# Substitutions in a minibinder for the nucleoid-associated protein CMG00_01765

The target is CMG00_01765, a nucleoid-associated protein from a Marinimicrobia bacterium, and the sequence used may be just one domain of it.

Target sequence: MFPKGGNMSKLLKQAQSMKNEMDKAKEELGNLEVETKSSSGMIIVVSNGHKEIKSIKIDKSLLEEDKDFIEDAIIVAINSSNKNVDLQVEKKMSSITGGIMPGIPGF

Starting binder, 74 residues: SEEEEEEELMLEFAEVLEEFIEAAREAKSGVLRRVILDIMRPILELAKTKLPDEWRELKGYEVVEEFMRVLEEQ

Co-folded model of the target and the binder:
Amino acid sequence: MFPKGGNMSKLLKQAQSMKNEMDKAKEELGNLEVETKSSSGMIIVVSNGHKEIKSIKIDKSLLEEDKDFIEDAIIVAINSSNKNVDLQVEKKMSSITGGIMPGIPGF
Amino acid sequence: SEEEEEEELMLEFAEVLEEFIEAAREAKSGVLRRVILDIMRPILELAKTKLPDEWRELKGYEVVEEFMRVLEEQ
């Protein structure tokens, strides 16, 4: 009923094309830079779309606080950065929709 | 032989599917994970309808079933 051998080859080609699109999306997220400033402006976190933190800069005035206060402020800043990354990734992925949502005619 | 060619194609397909599964598991953003799994969904539909039953005996087919399980867990 169905052509012999052709179905698997077409399925493989489709999967390879989708892998290429996935690889492009992952690369674009790696190049995305997301800067988040804490509410006080004393902590700046820079991350990429994979939530890899590239830098944390702490204002010198924050270093006058107790160790526990500084650590808590950093945690809050990192959590805020992660939320910002999710928002930017969502925006980035919606702009790529046509490149990531493959058409699969002929299957 | 034709049988060896089919097995090689299944193994190559399985390798691609493994990359999708691994990428979804490694994704640090839930948005990215969702996108990867949504890309996989048409592949699942094609595998369900295009792979003949005798291909279930080929090495590598277990990855197709793992792929289906990952999509169902969404």
């Amino acid at each position: 009923m169905f052509p012999k051998g052709g179905n698997m080859s077409k399925l493989l080609k489709q999967a390879q094309s989708m892998k290429n699109e996935m690889d492009k999306a992952k690369e674009e997220l790696g190049n995305l830079e997301v800067e988040t400033k804490s509410s006080s402006g004393m902590i700046i976190v820079v991350s990429n779309g994979h939530k890899e933190i590239k830098s944390i800069k702490i204002d010198k005035s924050l270093l006058e606080e107790d160790k526990d206060f500084i650590e808590d402020a950093i945690i809050v800043a990192i959590n805020s950065s992660n939320k910002n990354v999710d928002l930017q990734v969502e925006k980035k992925m919606s702009s790529i929709t046509g490149g990531i949502m493959p058409g699969i005619p002929g299957f | 032989s034709e049988e060896e060619e089919e097995e090689e194609l299944m193994l190559e397909f399985a390798e691609v599917l493994e990359e999708f599964i691994e990428a979804a598991r490694e994704a640090k953003s839930g948005v990215l994970r969702r996108v990867i799994l949504d890309i996989m969904r048409p592949i699942l539909e094609l595998a369900k309808t295009k792979l003949p039953d005798e291909w279930r005996e080929l090495k590598g087919y277990e990855v197709v079933e793992e792929f289906m399980r990952v999509l169902e867990e969404q």

The site runs along a target helix with a hydrophobic stripe of Met8, Leu11, Leu12, Ala15, Met18 and Met22. It also takes in the loop at His50 and Lys51, a later helix bearing Asp86, Val89, Glu90 and Met93, and the tail around Ile104 and Phe107.

Nothing here comes from the bench: the structures and all changes in binding are computed. Each variant is built on the best design so far, the incumbent, and compared with it.

## K50R

Binder Lys50, in helix 2, rests against target Phe107. With arginine there, predicted affinity holds steady, and the starting design stays. Arg50 leaves Phe107 and only grazes target Phe2 and Asn7, which suggests the original contact is worth little.

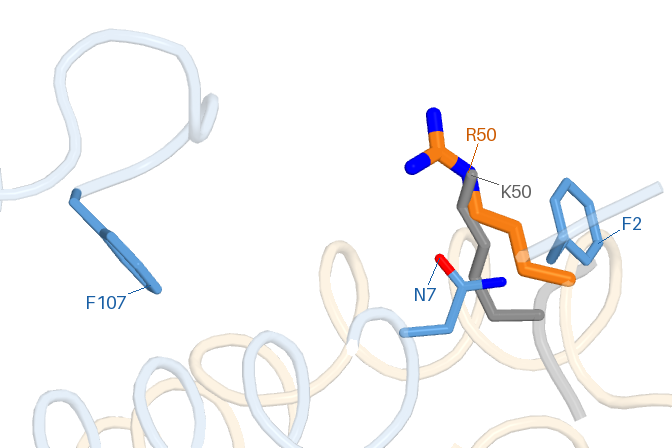
K50R, with the old side chain in gray, the new one in orange, and target Phe2, Asn7 and Phe107 in blue. Only one of the repeated predictions is pictured each time, with dashes for its possible hydrogen bonds; the text counts only contacts that most of the models share.

## F20Y and A23S

In binder helix 1, Phe20 lies against target Met18, Lys19 and Met22, and Ala23 against Met22. The variant is predicted to bind worse and is dropped. Tyr20 hydrogen-bonds to the target backbone at Ala15 and Lys19, and Ser23 to target Lys26, but neither packs on the methionines. The new hydrogen bonds probably fail to repay the lost hydrophobic contact.

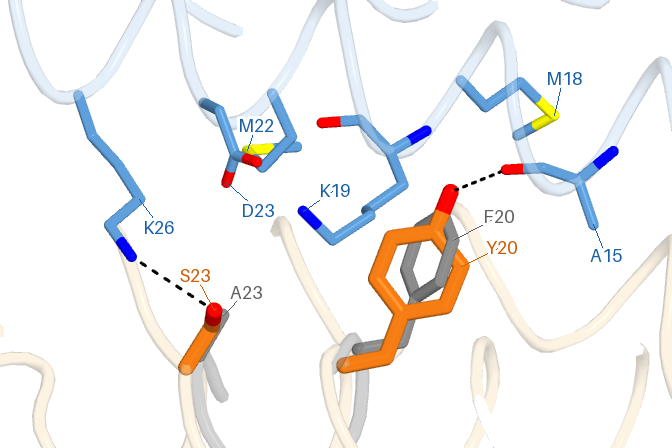
F20Y and A23S near target Ala15, Met18, Lys19, Met22 and Lys26.

## L51S

Leu51, in a binder loop, brushes target Met8 and Leu11. Predicted affinity falls with serine, so leucine stays. Ser51 makes no lasting contact with the target. Even a lightly touching leucine may help shield this end of the hydrophobic stripe from water.

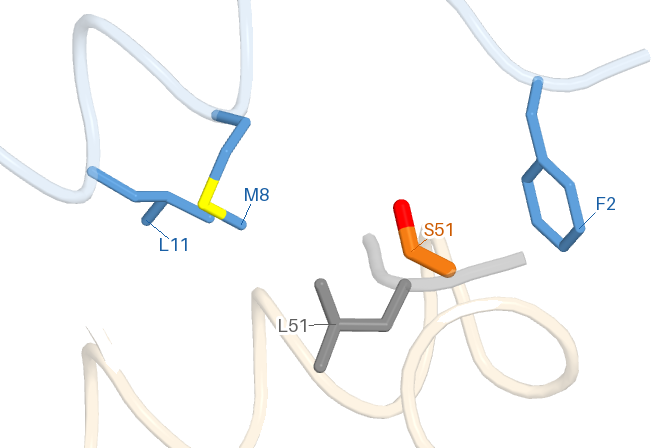
L51S beside target Phe2, Met8 and Leu11.

## K28R and R34Q

Binder Lys28, in the loop after helix 1, lies along target His50 and Lys51 and makes a backbone hydrogen bond to the latter. Binder Arg34 has no steady partner on the target. Predicted binding is essentially unchanged, and the incumbent stands. Arg28 merely skims target His50, Lys51 and Glu52, while Gln34 stays clear. Another long, positive side chain seems acceptable at 28, even with looser contacts.

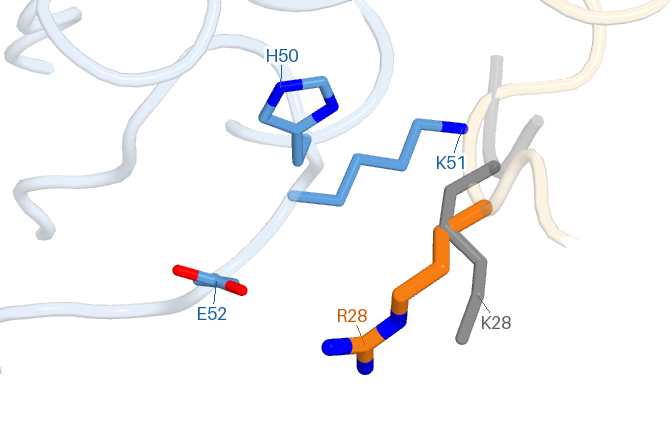
K28R with target His50, Lys51 and Glu52.

## M10L and A47G

Binder Met10 in helix 1 just reaches target Met8, and Ala47 in helix 2 just reaches target Leu11. This pair lowers predicted affinity and is set aside. Leu10 sits more firmly on Met8, whereas Gly47 loses touch with the target. Glycine may destabilize the helix, though the two effects cannot be separated.

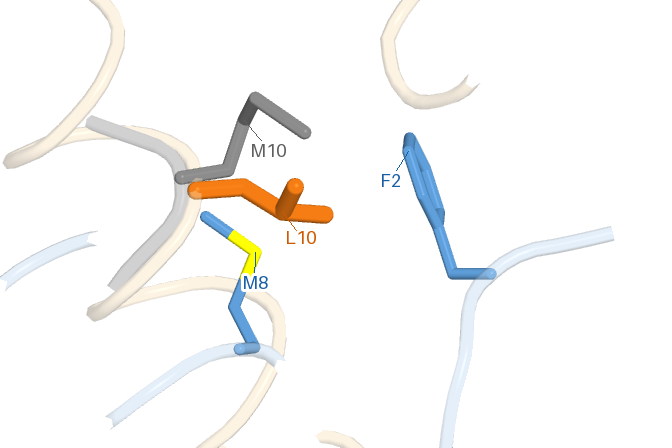
M10L near target Phe2 and Met8.

## F13I and K28P

Phe13, in binder helix 1, spans target Met8, Leu11, Leu12 and Ala15, while binder Lys28 holds the target loop. The variant is predicted to bind worse and is not kept. Ile13 reaches only Met8 and Leu12. Pro28 retains target His50 but loses the backbone bond to Lys51, and binder Ser29 loses its hydrogen bond to target Asp86. Either the smaller side chain at 13 or the constrained loop could be responsible.

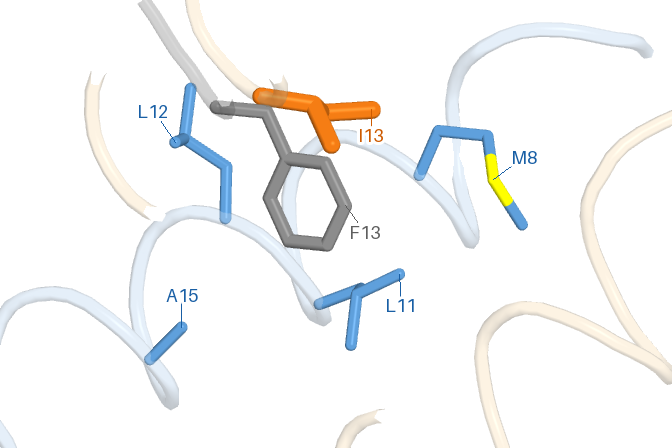
F13I against target Met8, Leu11, Leu12 and Ala15.

## V16I and F20M

Binder Val16 in helix 1 contacts target Ala15, and Phe20 covers target Met18, Lys19 and Met22. Predicted affinity stays level, leaving the incumbent in place. Ile16 extends to target Gln16 and Lys19, and Met20 keeps all of the phenylalanine's partners. Position 20 thus appears to need hydrophobic bulk more than an aromatic ring.

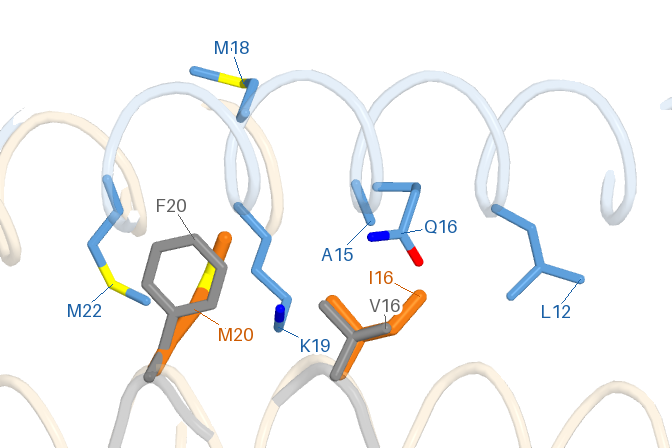
F20M and V16I along target Ala15, Gln16, Met18, Lys19 and Met22.

## V31A and K50G

In binder helix 2, Val31 sits on target Val89 and Glu90, and Lys50 on target Phe107. Predicted affinity rises, and this variant becomes the incumbent. Ala31 keeps both partners and adds target Met93, while Gly50 only grazes target Phe2 and Asn7. Binder Leu51 settles onto target Met8, although the bond from binder Ser29 to target Asp86 goes. A smaller residue at 31 may let the helices approach more closely, but the glycine could also account for the gain.

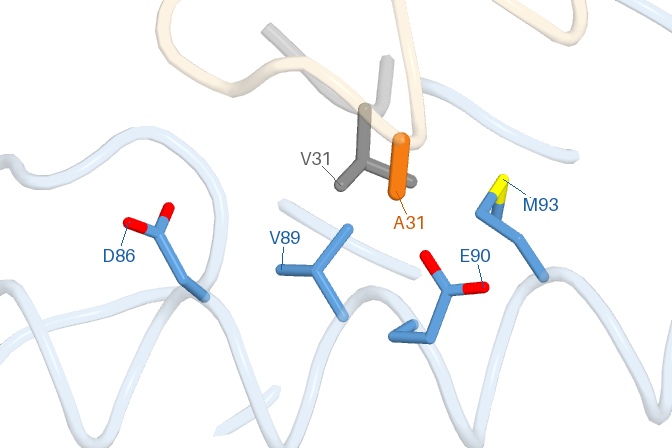
V31A facing target Asp86, Val89, Glu90 and Met93.

## S29L

Ser29, in the binder loop, now lies at the fringe of target Asp86 and Val89. With leucine the design is predicted to bind worse, so the substitution is discarded. Leu29 only skims target Lys51, and neighbouring binder Lys28 loses both its packing on target His50 and its backbone bond to Lys51. Leucine is probably too large to fit without displacing the loop.

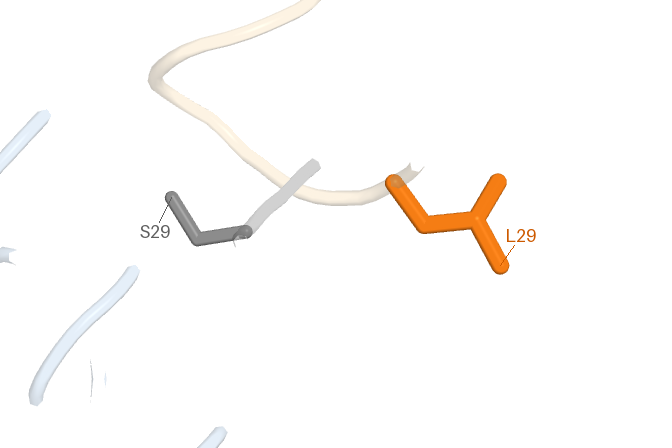
S29L, with the old binder laid onto the new pose and no target residue close enough to draw.

## K28I and A47N

Binder Lys28 meets target His50 and Lys51, and binder Ala47 lightly contacts target Leu11. Predicted affinity falls sharply, and the incumbent is retained. Ile28 still lies on both loop residues but lacks the backbone bond, and Asn47 is off the target. Binder Leu51 also lets go of target Met8 and Leu11, and binder Pro42 of target Ile104. The disturbance reaches both ends of the interface and cannot be assigned to one substitution.

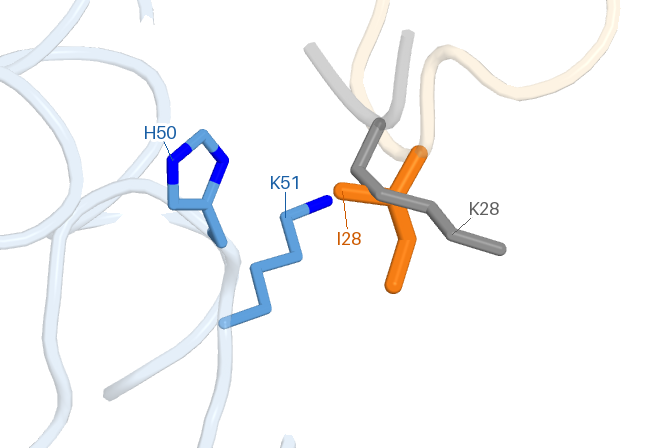
K28I beside target His50 and Lys51.

## E12Q and E19G

In binder helix 1, Glu12 leans on target Leu12, and Glu19 on target Lys19, its salt-bridge partner in the starting design. The variant is predicted to bind about as well and is not adopted. Gln12 keeps the leucine contact, while Gly19 hardly reaches target Lys19 and Met22. Neither negative charge seems essential.

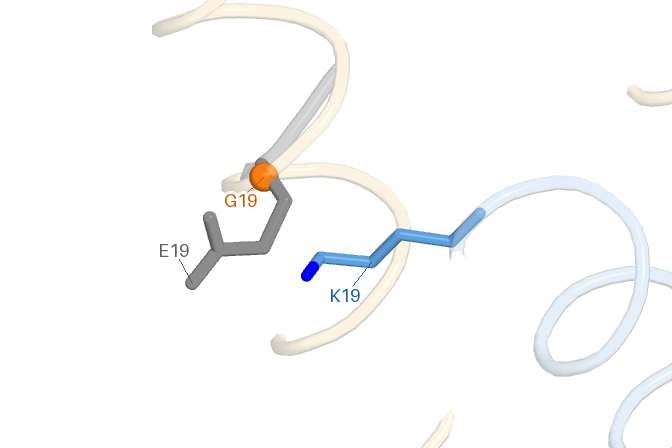
E19G opposite target Lys19.

## S29T

Binder Ser29 makes only glancing contact with target Asp86 and Val89. Threonine is predicted to bind better, giving a new incumbent. Thr29 packs against Val89, and here the gain belongs to a single substitution. The extra methyl group plausibly fills a small space that cannot take leucine.

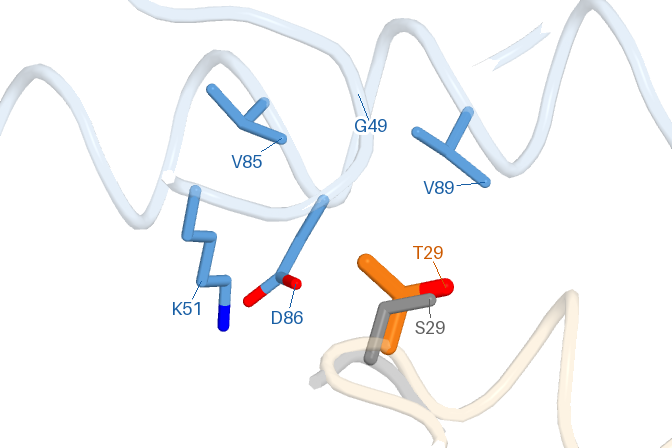
S29T among target Gly49, Lys51, Val85, Asp86 and Val89.

## K28W and P52L

Binder Lys28 lies on target His50 and Lys51, and Pro52, in the loop after helix 2, on target Phe2. The pair is predicted to bind far worse and is rejected. Trp28 touches the same loop without the backbone bond, and Leu52 leaves the target. Binder Thr29 and Ala31 both lose target Val89, and Ala31 loses Met93 too. The bulky indole may pry this region apart, though removing the proline could contribute.

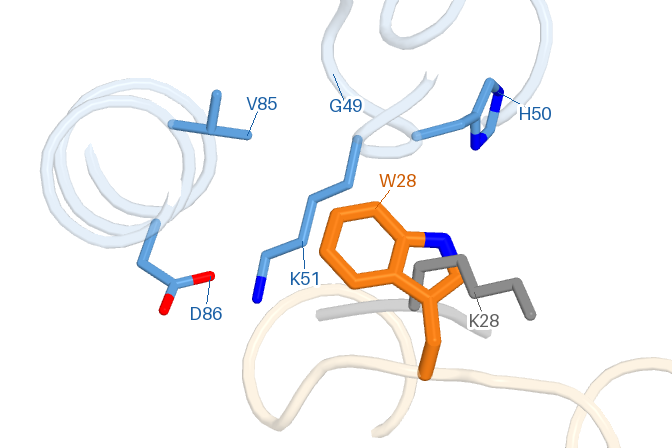
K28W near target Gly49, His50, Lys51, Val85 and Asp86.

## E19A and K28L

Binder Glu19 rests on target Lys19, and binder Lys28 on target His50 and Lys51. Predicted affinity falls, so neither substitution is carried forward. Ala19 still meets Lys19. Leu28 keeps the packing and backbone bond to Lys51 but loses His50. Since glycine was tolerated at 19, suspicion rests on the leucine, and the backbone bond alone appears insufficient.

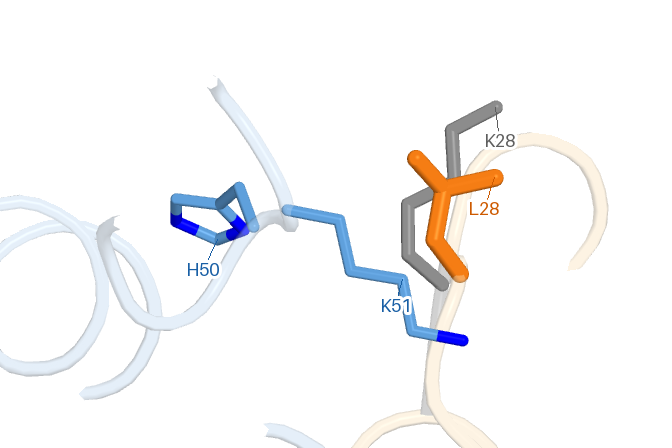
K28L next to target His50 and Lys51.

## E19Q and D38F

Binder Glu19 contacts target Lys19, and Asp38 in helix 2 contacts target Phe107. This variant is predicted to bind worse, and the incumbent remains. Gln19 packs on Lys19 and hydrogen-bonds to it, Phe38 turns to target Ile104, and binder Lys28 loses its packing on target Lys51. The phenylalanine is the likelier cause, given the earlier tolerance at 19, but the contacts offer no clear explanation.

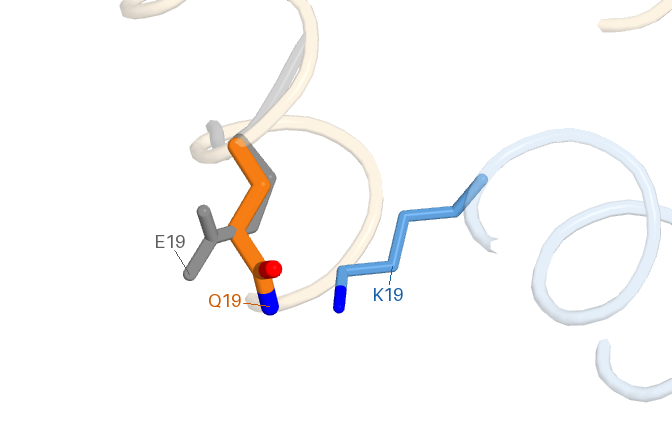
E19Q with target Lys19.

## I43F and L46Q

In binder helix 2, Ile43 packs against target Ala15 and Met18, and Leu46 against target Leu11. Together the substitutions reduce predicted affinity and are not kept. Phe43 adds Leu11 to its partners, but Gln46 gives it up and only brushes target Phe2. Binder Leu51 also slips off target Met8. A polar amide probably suits this greasy surface poorly, and the larger ring may crowd it.

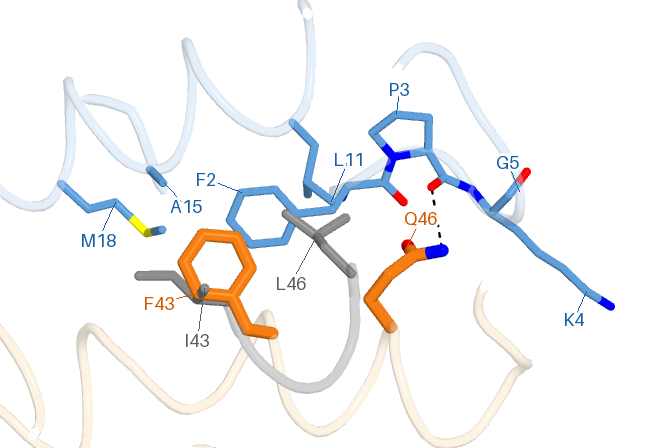
I43F and L46Q near target Phe2, Leu11, Ala15 and Met18.

## P42R and L46M

Pro42, within binder helix 2, has no steady target contact in the incumbent, and Leu46 rests on target Leu11. Predicted affinity rises, and the variant takes over. Met46 stretches across target Leu11, Gln14 and Met18, while Arg42 only grazes target Met18 and Pro105. The flexible methionine likely covers the stripe better, and replacing a proline may regularize the helix. Neither substitution is tested alone.

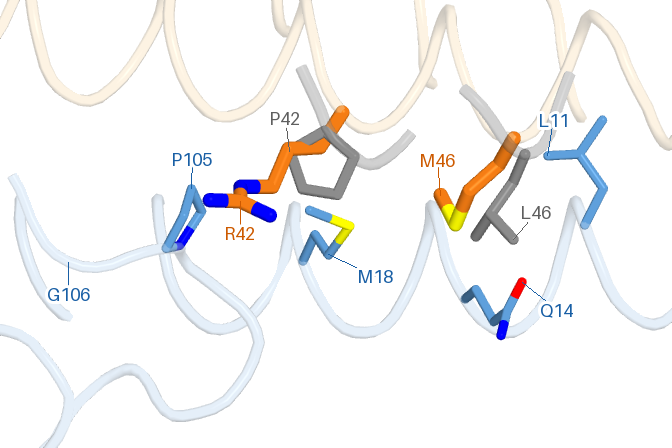
L46M and P42R with target Leu11, Gln14, Met18 and Pro105.

## The final design and what the target wants

That last variant is the best overall. It carries S29T, V31A, P42R, L46M and K50G, and is predicted to bind far better than the starting design, with a confidently modelled interface.

Final sequence: SEEEEEEELMLEFAEVLEEFIEAAREAKTGALRRVILDIMRRILEMAKTGLPDEWRELKGYEVVEEFMRVLEEQ

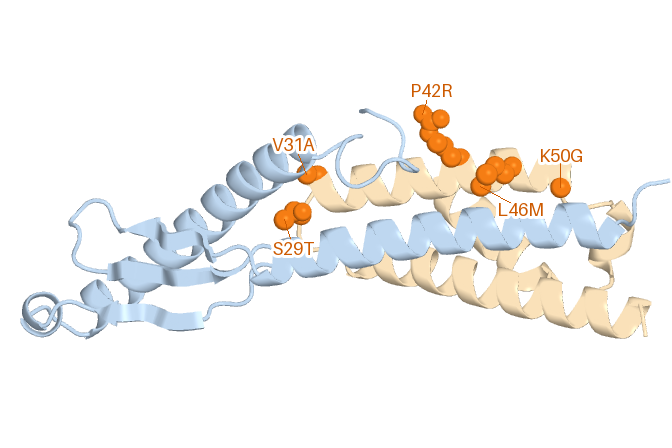
The final complex, with the target in pale blue, the binder in pale orange, and side chains that differ from the start as orange spheres.

The predictions favor continuous hydrophobic cover of the target helix from Met8 to Met22. Binder Phe13, Phe20, Ile43, Met46 and Leu51 supply much of it, supported by Leu9, Val16, Ala23, Ile36, Ile39 and Trp55. Position 13 appears to suit a broad ring, 20 phenylalanine or methionine, 46 a long nonpolar chain, and 51 leucine.

Against target Val89 and Met93, the predictions favor small side chains: threonine at binder 29 and, less certainly, alanine at 31. Facing target His50 and Lys51, binder 28 seems to need lysine or arginine, although every replacement there came with a second substitution. The charges at binder 12, 19 and 50 look dispensable.

The things to avoid, by these predictions, are polar groups on the hydrophobic stripe even when they add hydrogen bonds, leucine at binder 29, and proline or hydrophobic residues at 28. Glycine and asparagine at binder 47 also appear only in variants predicted to bind worse, so alanine is the safer choice there.